The target is a thioredoxin family protein from Leptotrichiaceae, possibly a single domain of it.

Target sequence: MTNYNEYLKFNEDVYAQKQEKILPKIVIDYDTTDAIKKISKSINLMVYAEPYCPDSRAVVAVLERIRKCNPNCINIEYIPRKGNEYKLNMISEGKIPTVFLVDGIKLTTIISERPEPVKKIIESSDNPEEEIYNFRIGKYNSEIISSIIEVITKE

Starting minibinder: MSRRRDTPEFEAYRRRYERAHRAIFRILRELRRLERELGGDSGAVSEAIMALEDLDMDLYAEAERRAA

Structure prediction before any mutation:
Amino acid sequence: MTNYNEYLKFNEDVYAQKQEKILPKIVIDYDTTDAIKKISKSINLMVYAEPYCPDSRAVVAVLERIRKCNPNCINIEYIPRKGNEYKLNMISEGKIPTVFLVDGIKLTTIISERPEPVKKIIESSDNPEEEIYNFRIGKYNSEIISSIIEVITKE
Amino acid sequence: MSRRRDTPEFEAYRRRYERAHRAIFRILRELRRLERELGGDSGAVSEAIMALEDLDMDLYAEAERRAA
């Protein structure tokens, strides 16, 4: 229903521009790209995110690059937090970005704000502010990719 | 395709990136302090912060491409 192009319109245009600058910077290695291309079943993701949020921009850039590797099988719906706070709080920690795998009526949380390995890095760091910045500039893109790939390539 | 992460050229590039990253982060901390002192809504300071973040993203992305 609401795709990446609609997600880009959730906030002011400057944030769509910031989102779009990140996409070409995403690096996904050959073996991972090959694994994504070999997915043969329908994958449905539901993502609460907004372009003004720099954590959302980091995660959505990876999601869109993954989707482009196999657009026939990977479907992503975007929902803004604005106007949906009550529902998001009921089904999650209420944070953005939040990435769900949709399987019928079942929602499985893949990412809540940041991947679990990244949360551990931030929690154990002497300088968590720097590690949050590092996440937002792409230092932990491998962890975003792994979190998603481990779920969507699962039998 | 093999990665280049074990070559002297790659190691030298990675060290240059790490120095640039640390310098950019220090500058960003000072700019964010300045932004707070100016009341949090200086368009010029906000644009400078965004430009440095974009630069760091570009430098990191290039480092990743060389490692791939």
């Amino acid at each position: 229903m609401t795709n990446y192009n609609e997600y880009l319109k959730f906030n002011e245009d400057v944030y769509a521009q910031k989102q779009e600058k990140i996409l070409p910077k995403i690096v996904i290695d050959y073996d991972t790209t090959d694994a994504i291309k070999k997915i043969s079943k329908s994958i449905n993701l539901m993502v609460y995110a907004e372009p003004y949020c720099p954590d959302s921009r980091a995660v959505v850039a990876v999601l869109e690059r993954i989707r482009k590797c196999n657009p026939n099988c990977i479907n992503i719906e975007y929902i803004p937090r604005k106007g949906n706070e009550y529902k998001l709080n009921m089904i999650s920690e209420g944070k953005i970005p939040t990435v769900f795998l949709v399987d019928g009526i079942k929602l499985t949380t893949i990412i809540s704000e940041r991947p679990e390995p990244v949360k551990k890095i931030i929690e154990s760091s002497d300088n968590p502010e720097e590690e949050i910045y590092n996440f937002r500039i792409g230092k932990y893109n491998s962890e975003i990719i792994s979190s998603i790939i481990e779920v969507i390539t699962k039998e | 395709m093999s990665r280049r992460r074990d070559t002297p050229e790659f190691e030298a590039y990675r060290r240059r990136y790490e120095r640039a990253h640390r310098a950019i982060f220090r500058i960003l901390r000072e700019l964010r302090r300045l932004e707070r002192e100016l009341g949090g809504d200086s368009g010029a300071v906000s644009e400078a912060i965004m430009a440095l973040e974009d630069l760091d993203m570009d430098l990191y992305a290039e480092a990743e491409r060389r490692a791939a």

Nothing here was measured: all structures and effects on binding are computed predictions.

## Round 1: Glu53 to Gln

For the Glu53 to Gln variant, predicted binding strength shrank sharply. The binder's glutamate had only grazed target Tyr133 and Ile137, yet with glutamine no reliable pose emerged. Such light contacts don't explain the loss.

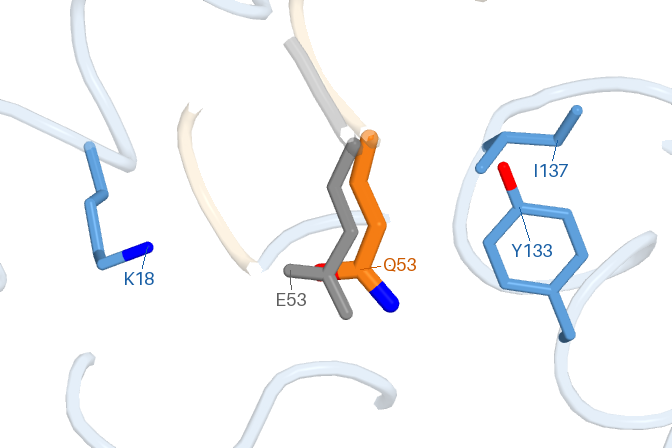
Glu53 to Gln on the earlier pose near Lys18, Tyr133 and Ile137, with the old side chain gray, the new orange and target residues blue. Each close-up shows one of several predicted models, with close polar atoms joined by dashes; the text goes by what most predictions agree on, which may be fewer bonds.

## Round 2: Leu28 to Lys

Leu28 to Lys was expected to lower affinity greatly. The leucine, in the binder's first helix, had rested against target Tyr133, and the variant had no dependable pose. A charge probably suited that aromatic surface poorly.

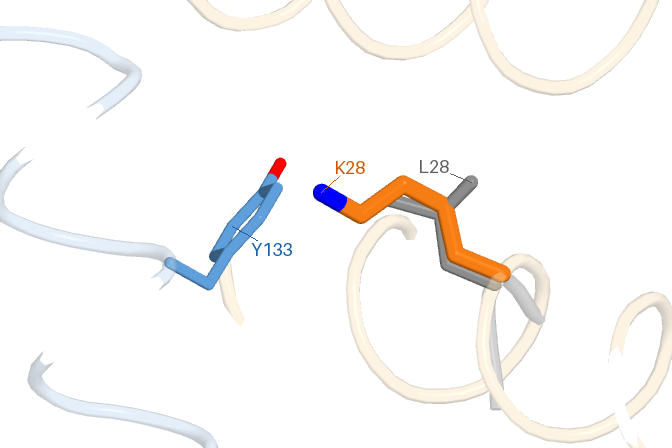
Leu28 to Lys, laid onto the earlier pose beside target Tyr133.

## Round 3: Ala68 to Leu

Ala68 to Leu likely made a better binder, and this became the incumbent. The terminal alanine had made no lasting contact, whereas leucine reached Val27 and Asp29 in a target loop. The added packing apparently outweighed losing binder Arg3's salt bridge to Asp29.

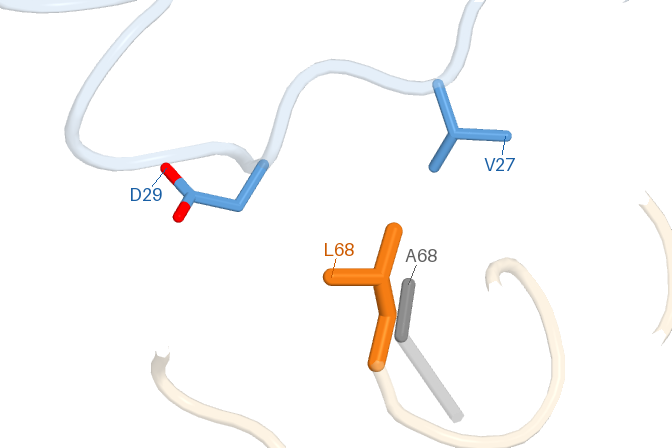
Ala68 to Leu with target Val27 and Asp29.

## Round 4: Ala61 to Asp

Swapped into the incumbent, Ala61 to Asp severely impaired modelled binding. Both residues lay against target Lys25, but aspartate formed no salt bridge with it. Binder Tyr60 lost its hydrogen bond to the target's Lys139 backbone, and binder Glu64 left target Val27. Despite gains elsewhere, this second-helix position seemed to prefer something small and nonpolar.

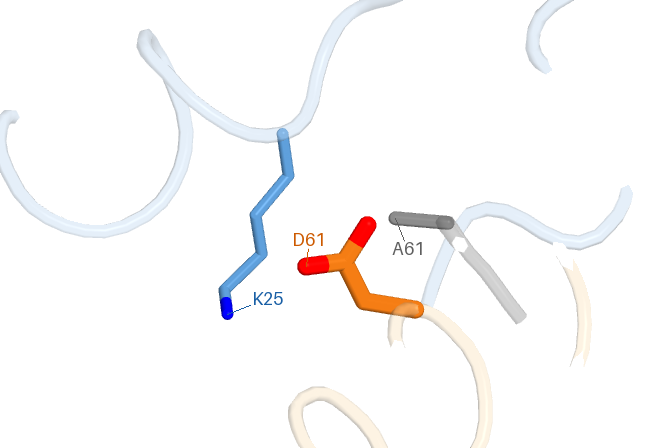
Ala61 to Asp beside target Lys25.

## Round 5: Ile24, Asp54, Glu64 and Arg65

With Ile24 to Thr, Asp54 to Glu, Glu64 to Trp and Arg65 to Leu, predicted binding weakened greatly. Glu54 kept the salt bridges to target Lys21 and Lys25, Thr24 still skimmed Tyr133, and Leu65 still met Val27. However, Trp64 lost contact with Val27, and binder Ala61 left Lys25. No single change could be blamed.

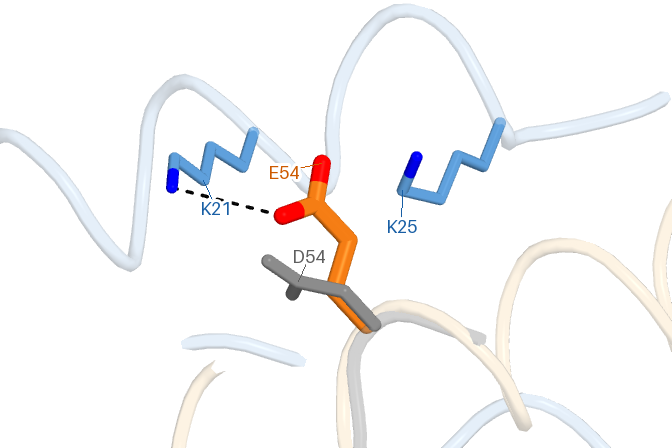
Asp54 to Glu with target Lys21 and Lys25.

## Round 6: Asp58 to Glu

Asp58 to Glu was expected to leave affinity intact, and the incumbent stayed. The longer acid still leaned on target Lys25 but lost the salt bridge, suggesting that this pairing was dispensable.

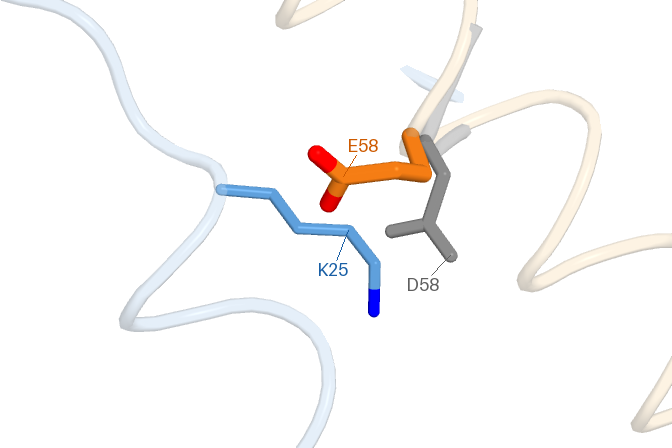
Asp58 to Glu beside target Lys25.

## Round 7: Asp58 to Thr

Asp58 to Thr was likely on par with the incumbent and wasn't kept. Threonine merely brushed target Lys25, and binder Asp54 lost its bridge to Lys21. Position 58 apparently needed no charge.

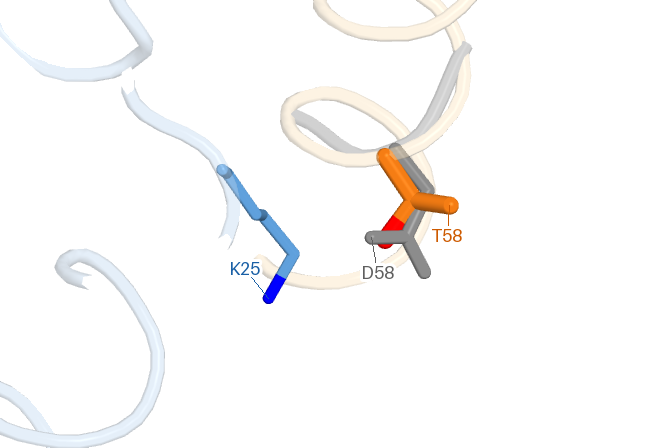
Asp58 to Thr beside target Lys25.

## Round 8: Asp54 to Arg

Introducing Asp54 to Arg badly impaired predicted binding. The aspartate had paired with target Lys21 and Lys25, while arginine gave no credible pose, plausibly because those lysines repelled it.

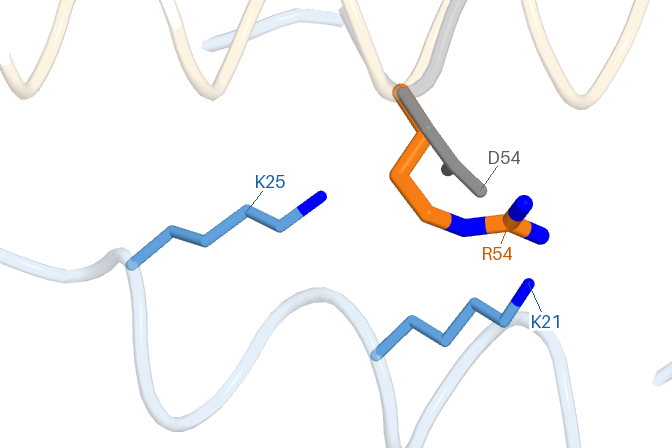
Asp54 to Arg on the earlier pose, with target Lys21 and Lys25.

## Round 9: Glu53, Asp58, Arg65 and Leu68

For the variant with Glu53 to Lys, Asp58 to Glu, Arg65 to Tyr and Leu68 to Ile, computed binding strength plunged. No reliable pose remained to show whether positions 65 and 68 still covered target Val27. Glu58 had been tolerated alone, and round 1 made Lys53 a suspect, though an unproven one.

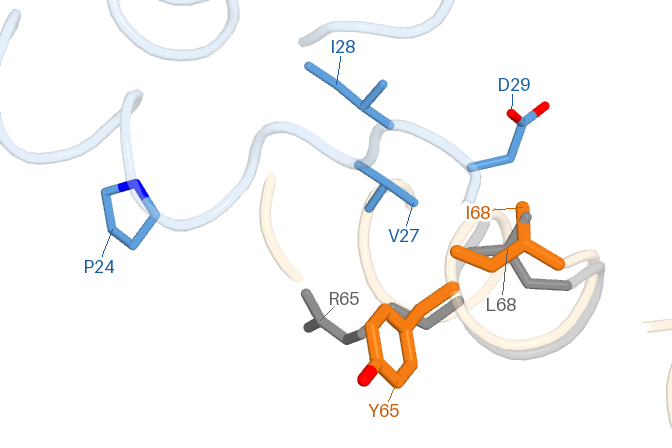
Leu68 to Ile and Arg65 to Tyr near target Pro24, Val27, Ile28 and Asp29.

## Round 10: Glu53 to Asp

Glu53 to Asp was expected to lower affinity substantially. Both acids just grazed target Tyr133, so the contacts again offered no explanation. Keeping the negative charge was not enough.

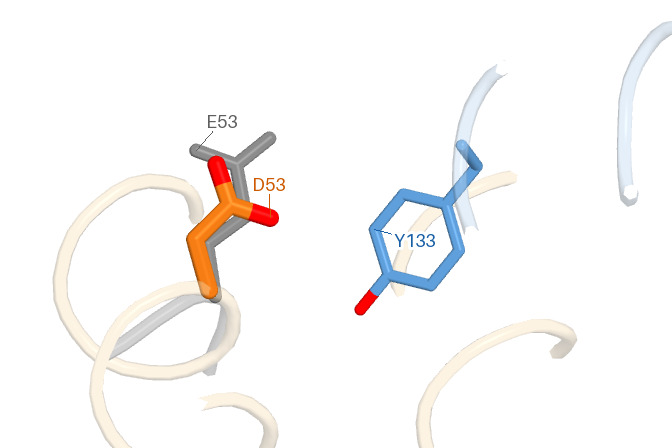
Glu53 to Asp near target Tyr133.

## Round 11: Met50 to Asp

Met50 to Asp was likely an improvement and became the incumbent. Methionine, in the binder's second helix, had simply rested on target Lys18, whereas aspartate formed a salt bridge with it. Matching the charge probably helped, even though binder Asp54 lost its bridge to Lys25.

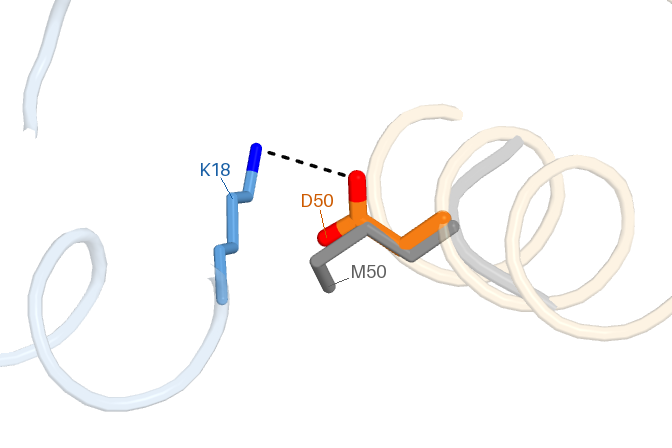
Met50 to Asp with target Lys18.

## Round 12: Met1, Phe10, Arg16 and Phe25

Together, Met1 to Val, Phe10 to Tyr, Arg16 to Ala and Phe25 to Val boosted predicted binding, and all were carried forward. Positions 1, 10 and 16 had no steady target contact before or after. Val25 kept phenylalanine's packing on target Tyr133 but not on Glu130, and binder Glu18 gained a salt bridge to target Lys139. The credit couldn't be divided among them.

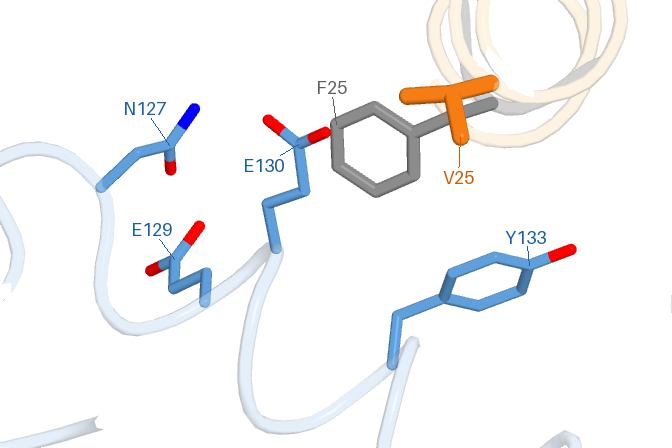
Phe25 to Val near target Asn127, Glu129, Glu130 and Tyr133.

## Round 13: Leu28, Glu53, Asp56 and Asp58

With Leu28 to Met, Glu53 to Met, Asp56 to Glu and Asp58 to Met, modelled binding strength shrank. Against target Tyr133, Met28 loosened, Met53 packed more closely and Glu56 preserved the hydrogen bond. Met58 touched Lys25 without a salt bridge, and binder Glu18 and Asp54 lost theirs to Lys139 and Lys21. Any of these losses might have contributed.

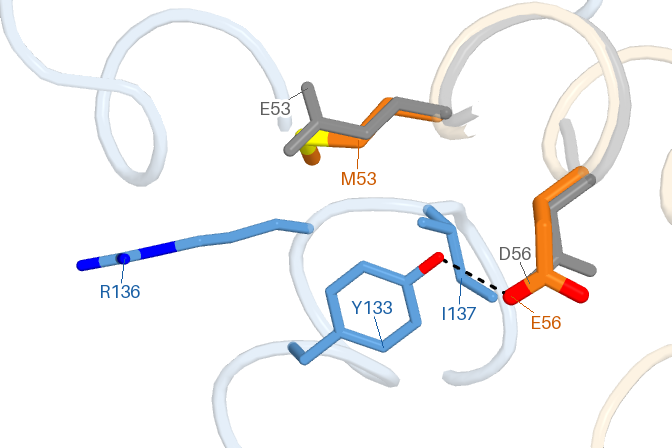
Asp56 to Glu and Glu53 to Met near target Tyr133, Arg136 and Ile137.

## Round 14: Glu64 to Ala

Glu64 to Ala was expected to preserve affinity and wasn't adopted. Alanine still touched target Val27, now joined by binder Arg65, while binder Glu18's bridge to Lys139 lapsed. The acid seemed unnecessary beside a nonpolar valine.

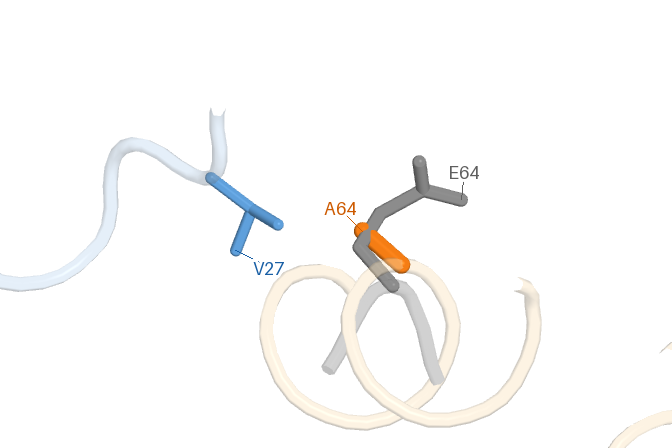
Glu64 to Ala beside target Val27.

## Round 15: Glu30 to Ala

Glu30 to Ala likely matched the incumbent, which stayed. Neither side chain engaged the target, and a new salt bridge from binder Arg29 to target Glu130 brought no evident benefit.

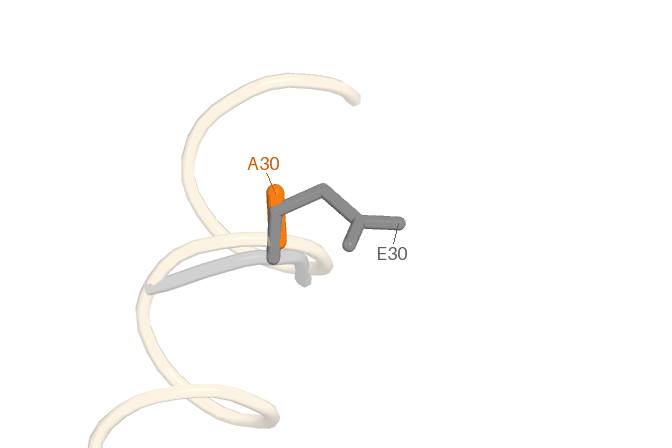
Glu30 to Ala, with no target residue close enough to draw.

## Round 16: Asp56 to Lys

Swapping in Asp56 to Lys greatly impaired predicted binding. Aspartate had hydrogen-bonded to target Tyr133 and nestled against it and Ile137, but lysine kept only Ile137. The pose shifted, and binder His21 lost its hold on Tyr133 and Asn134. Binder Arg32 and Glu53 picked up hydrogen bonds to Tyr133, apparently without replacing the original anchor.

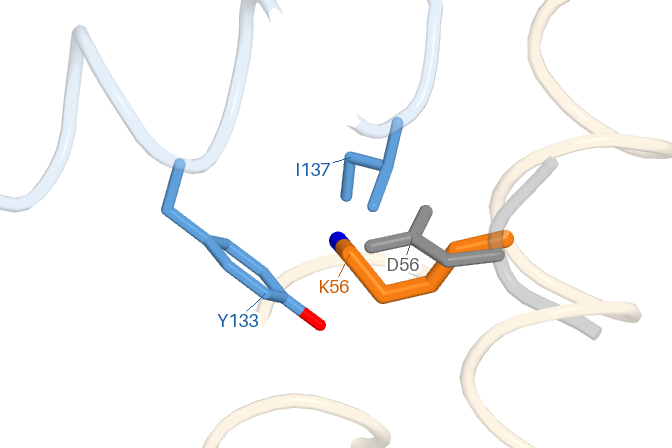
Asp56 to Lys with target Tyr133 and Ile137.

## Round 17: Leu28, Asp50, Met57 and Tyr60

For Leu28 to Arg, Asp50 to Trp, Met57 to Glu and Tyr60 to Gly combined, computed binding strength fell steeply. Arg28 still lay on target Tyr133, and Trp50 traded the Lys18 salt bridge for packing on Val14 and Lys18. Glu57 paired with Lys25 but gave up methionine's contact with Ile22. Gly60 lost tyrosine's whole grip on Gly138 and Lys139. Several losses probably added up.

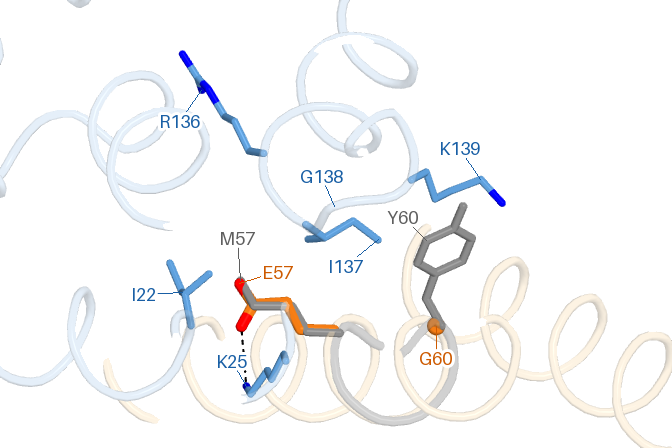
Met57 to Glu and Tyr60 to Gly near target Ile22, Lys25, Arg136, Ile137, Gly138 and Lys139.

## Round 18: Ala16, His21, Ser46 and Leu68

Ala16 to Arg, His21 to Glu, Ser46 to Glu and Leu68 to Gln were together expected to lower affinity. Positions 16 and 46 stayed clear of the target. Glu21 replaced binder Glu18 as the partner of target Lys139 but surrendered histidine's contacts with Tyr133 and Asn134. Binder Val25 also left Tyr133, and Gln68 lost the contact leucine had by then made with target Tyr30. Thinner aromatic packing was a plausible cause.

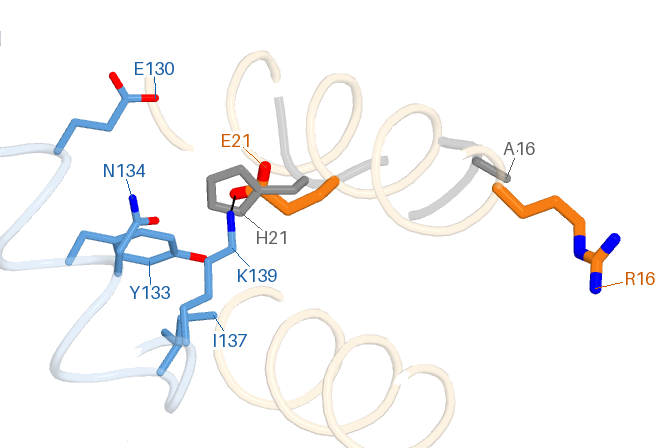
His21 to Glu and Ala16 to Arg, with target Glu130, Tyr133, Asn134, Ile137 and Lys139.

## The final design

The round 12 design was the best overall, predicted to bind far better than the start, with a confidently modelled interface. It carried Val1, Tyr10, Ala16, Val25, Asp50 and Leu68.

Final sequence: VSRRRDTPEYEAYRRAYERAHRAIVRILRELRRLERELGGDSGAVSEAIDALEDLDMDLYAEAERRAL

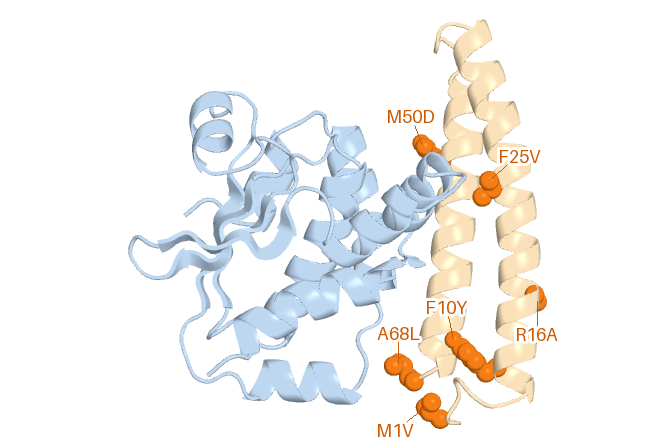
The final complex, target pale blue and binder pale orange, with side chains that differ from the start as orange spheres.

The predictions favored surrounding target Tyr133 with binder His21, nonpolar residues at 25 and 28, and a hydrogen-bond acceptor such as Asp56. Against the target's lysines they favored acids, with Asp50 facing Lys18 and Asp54 facing Lys21, plus a small Ala61 beside Lys25. Binder Leu68 usefully covered the loop around Val27. Met57, on target Ile22 and Ile137, and Tyr60, on Gly138 and Lys139, also carried the modelled interface, though neither was changed alone.

Binder positions 30, 58 and 64 tolerated substitution. The predictions argued against positive charges at 28, 54 or 56, aspartate at 61, and even conservative replacements of Glu53, which mattered more than its contacts suggested.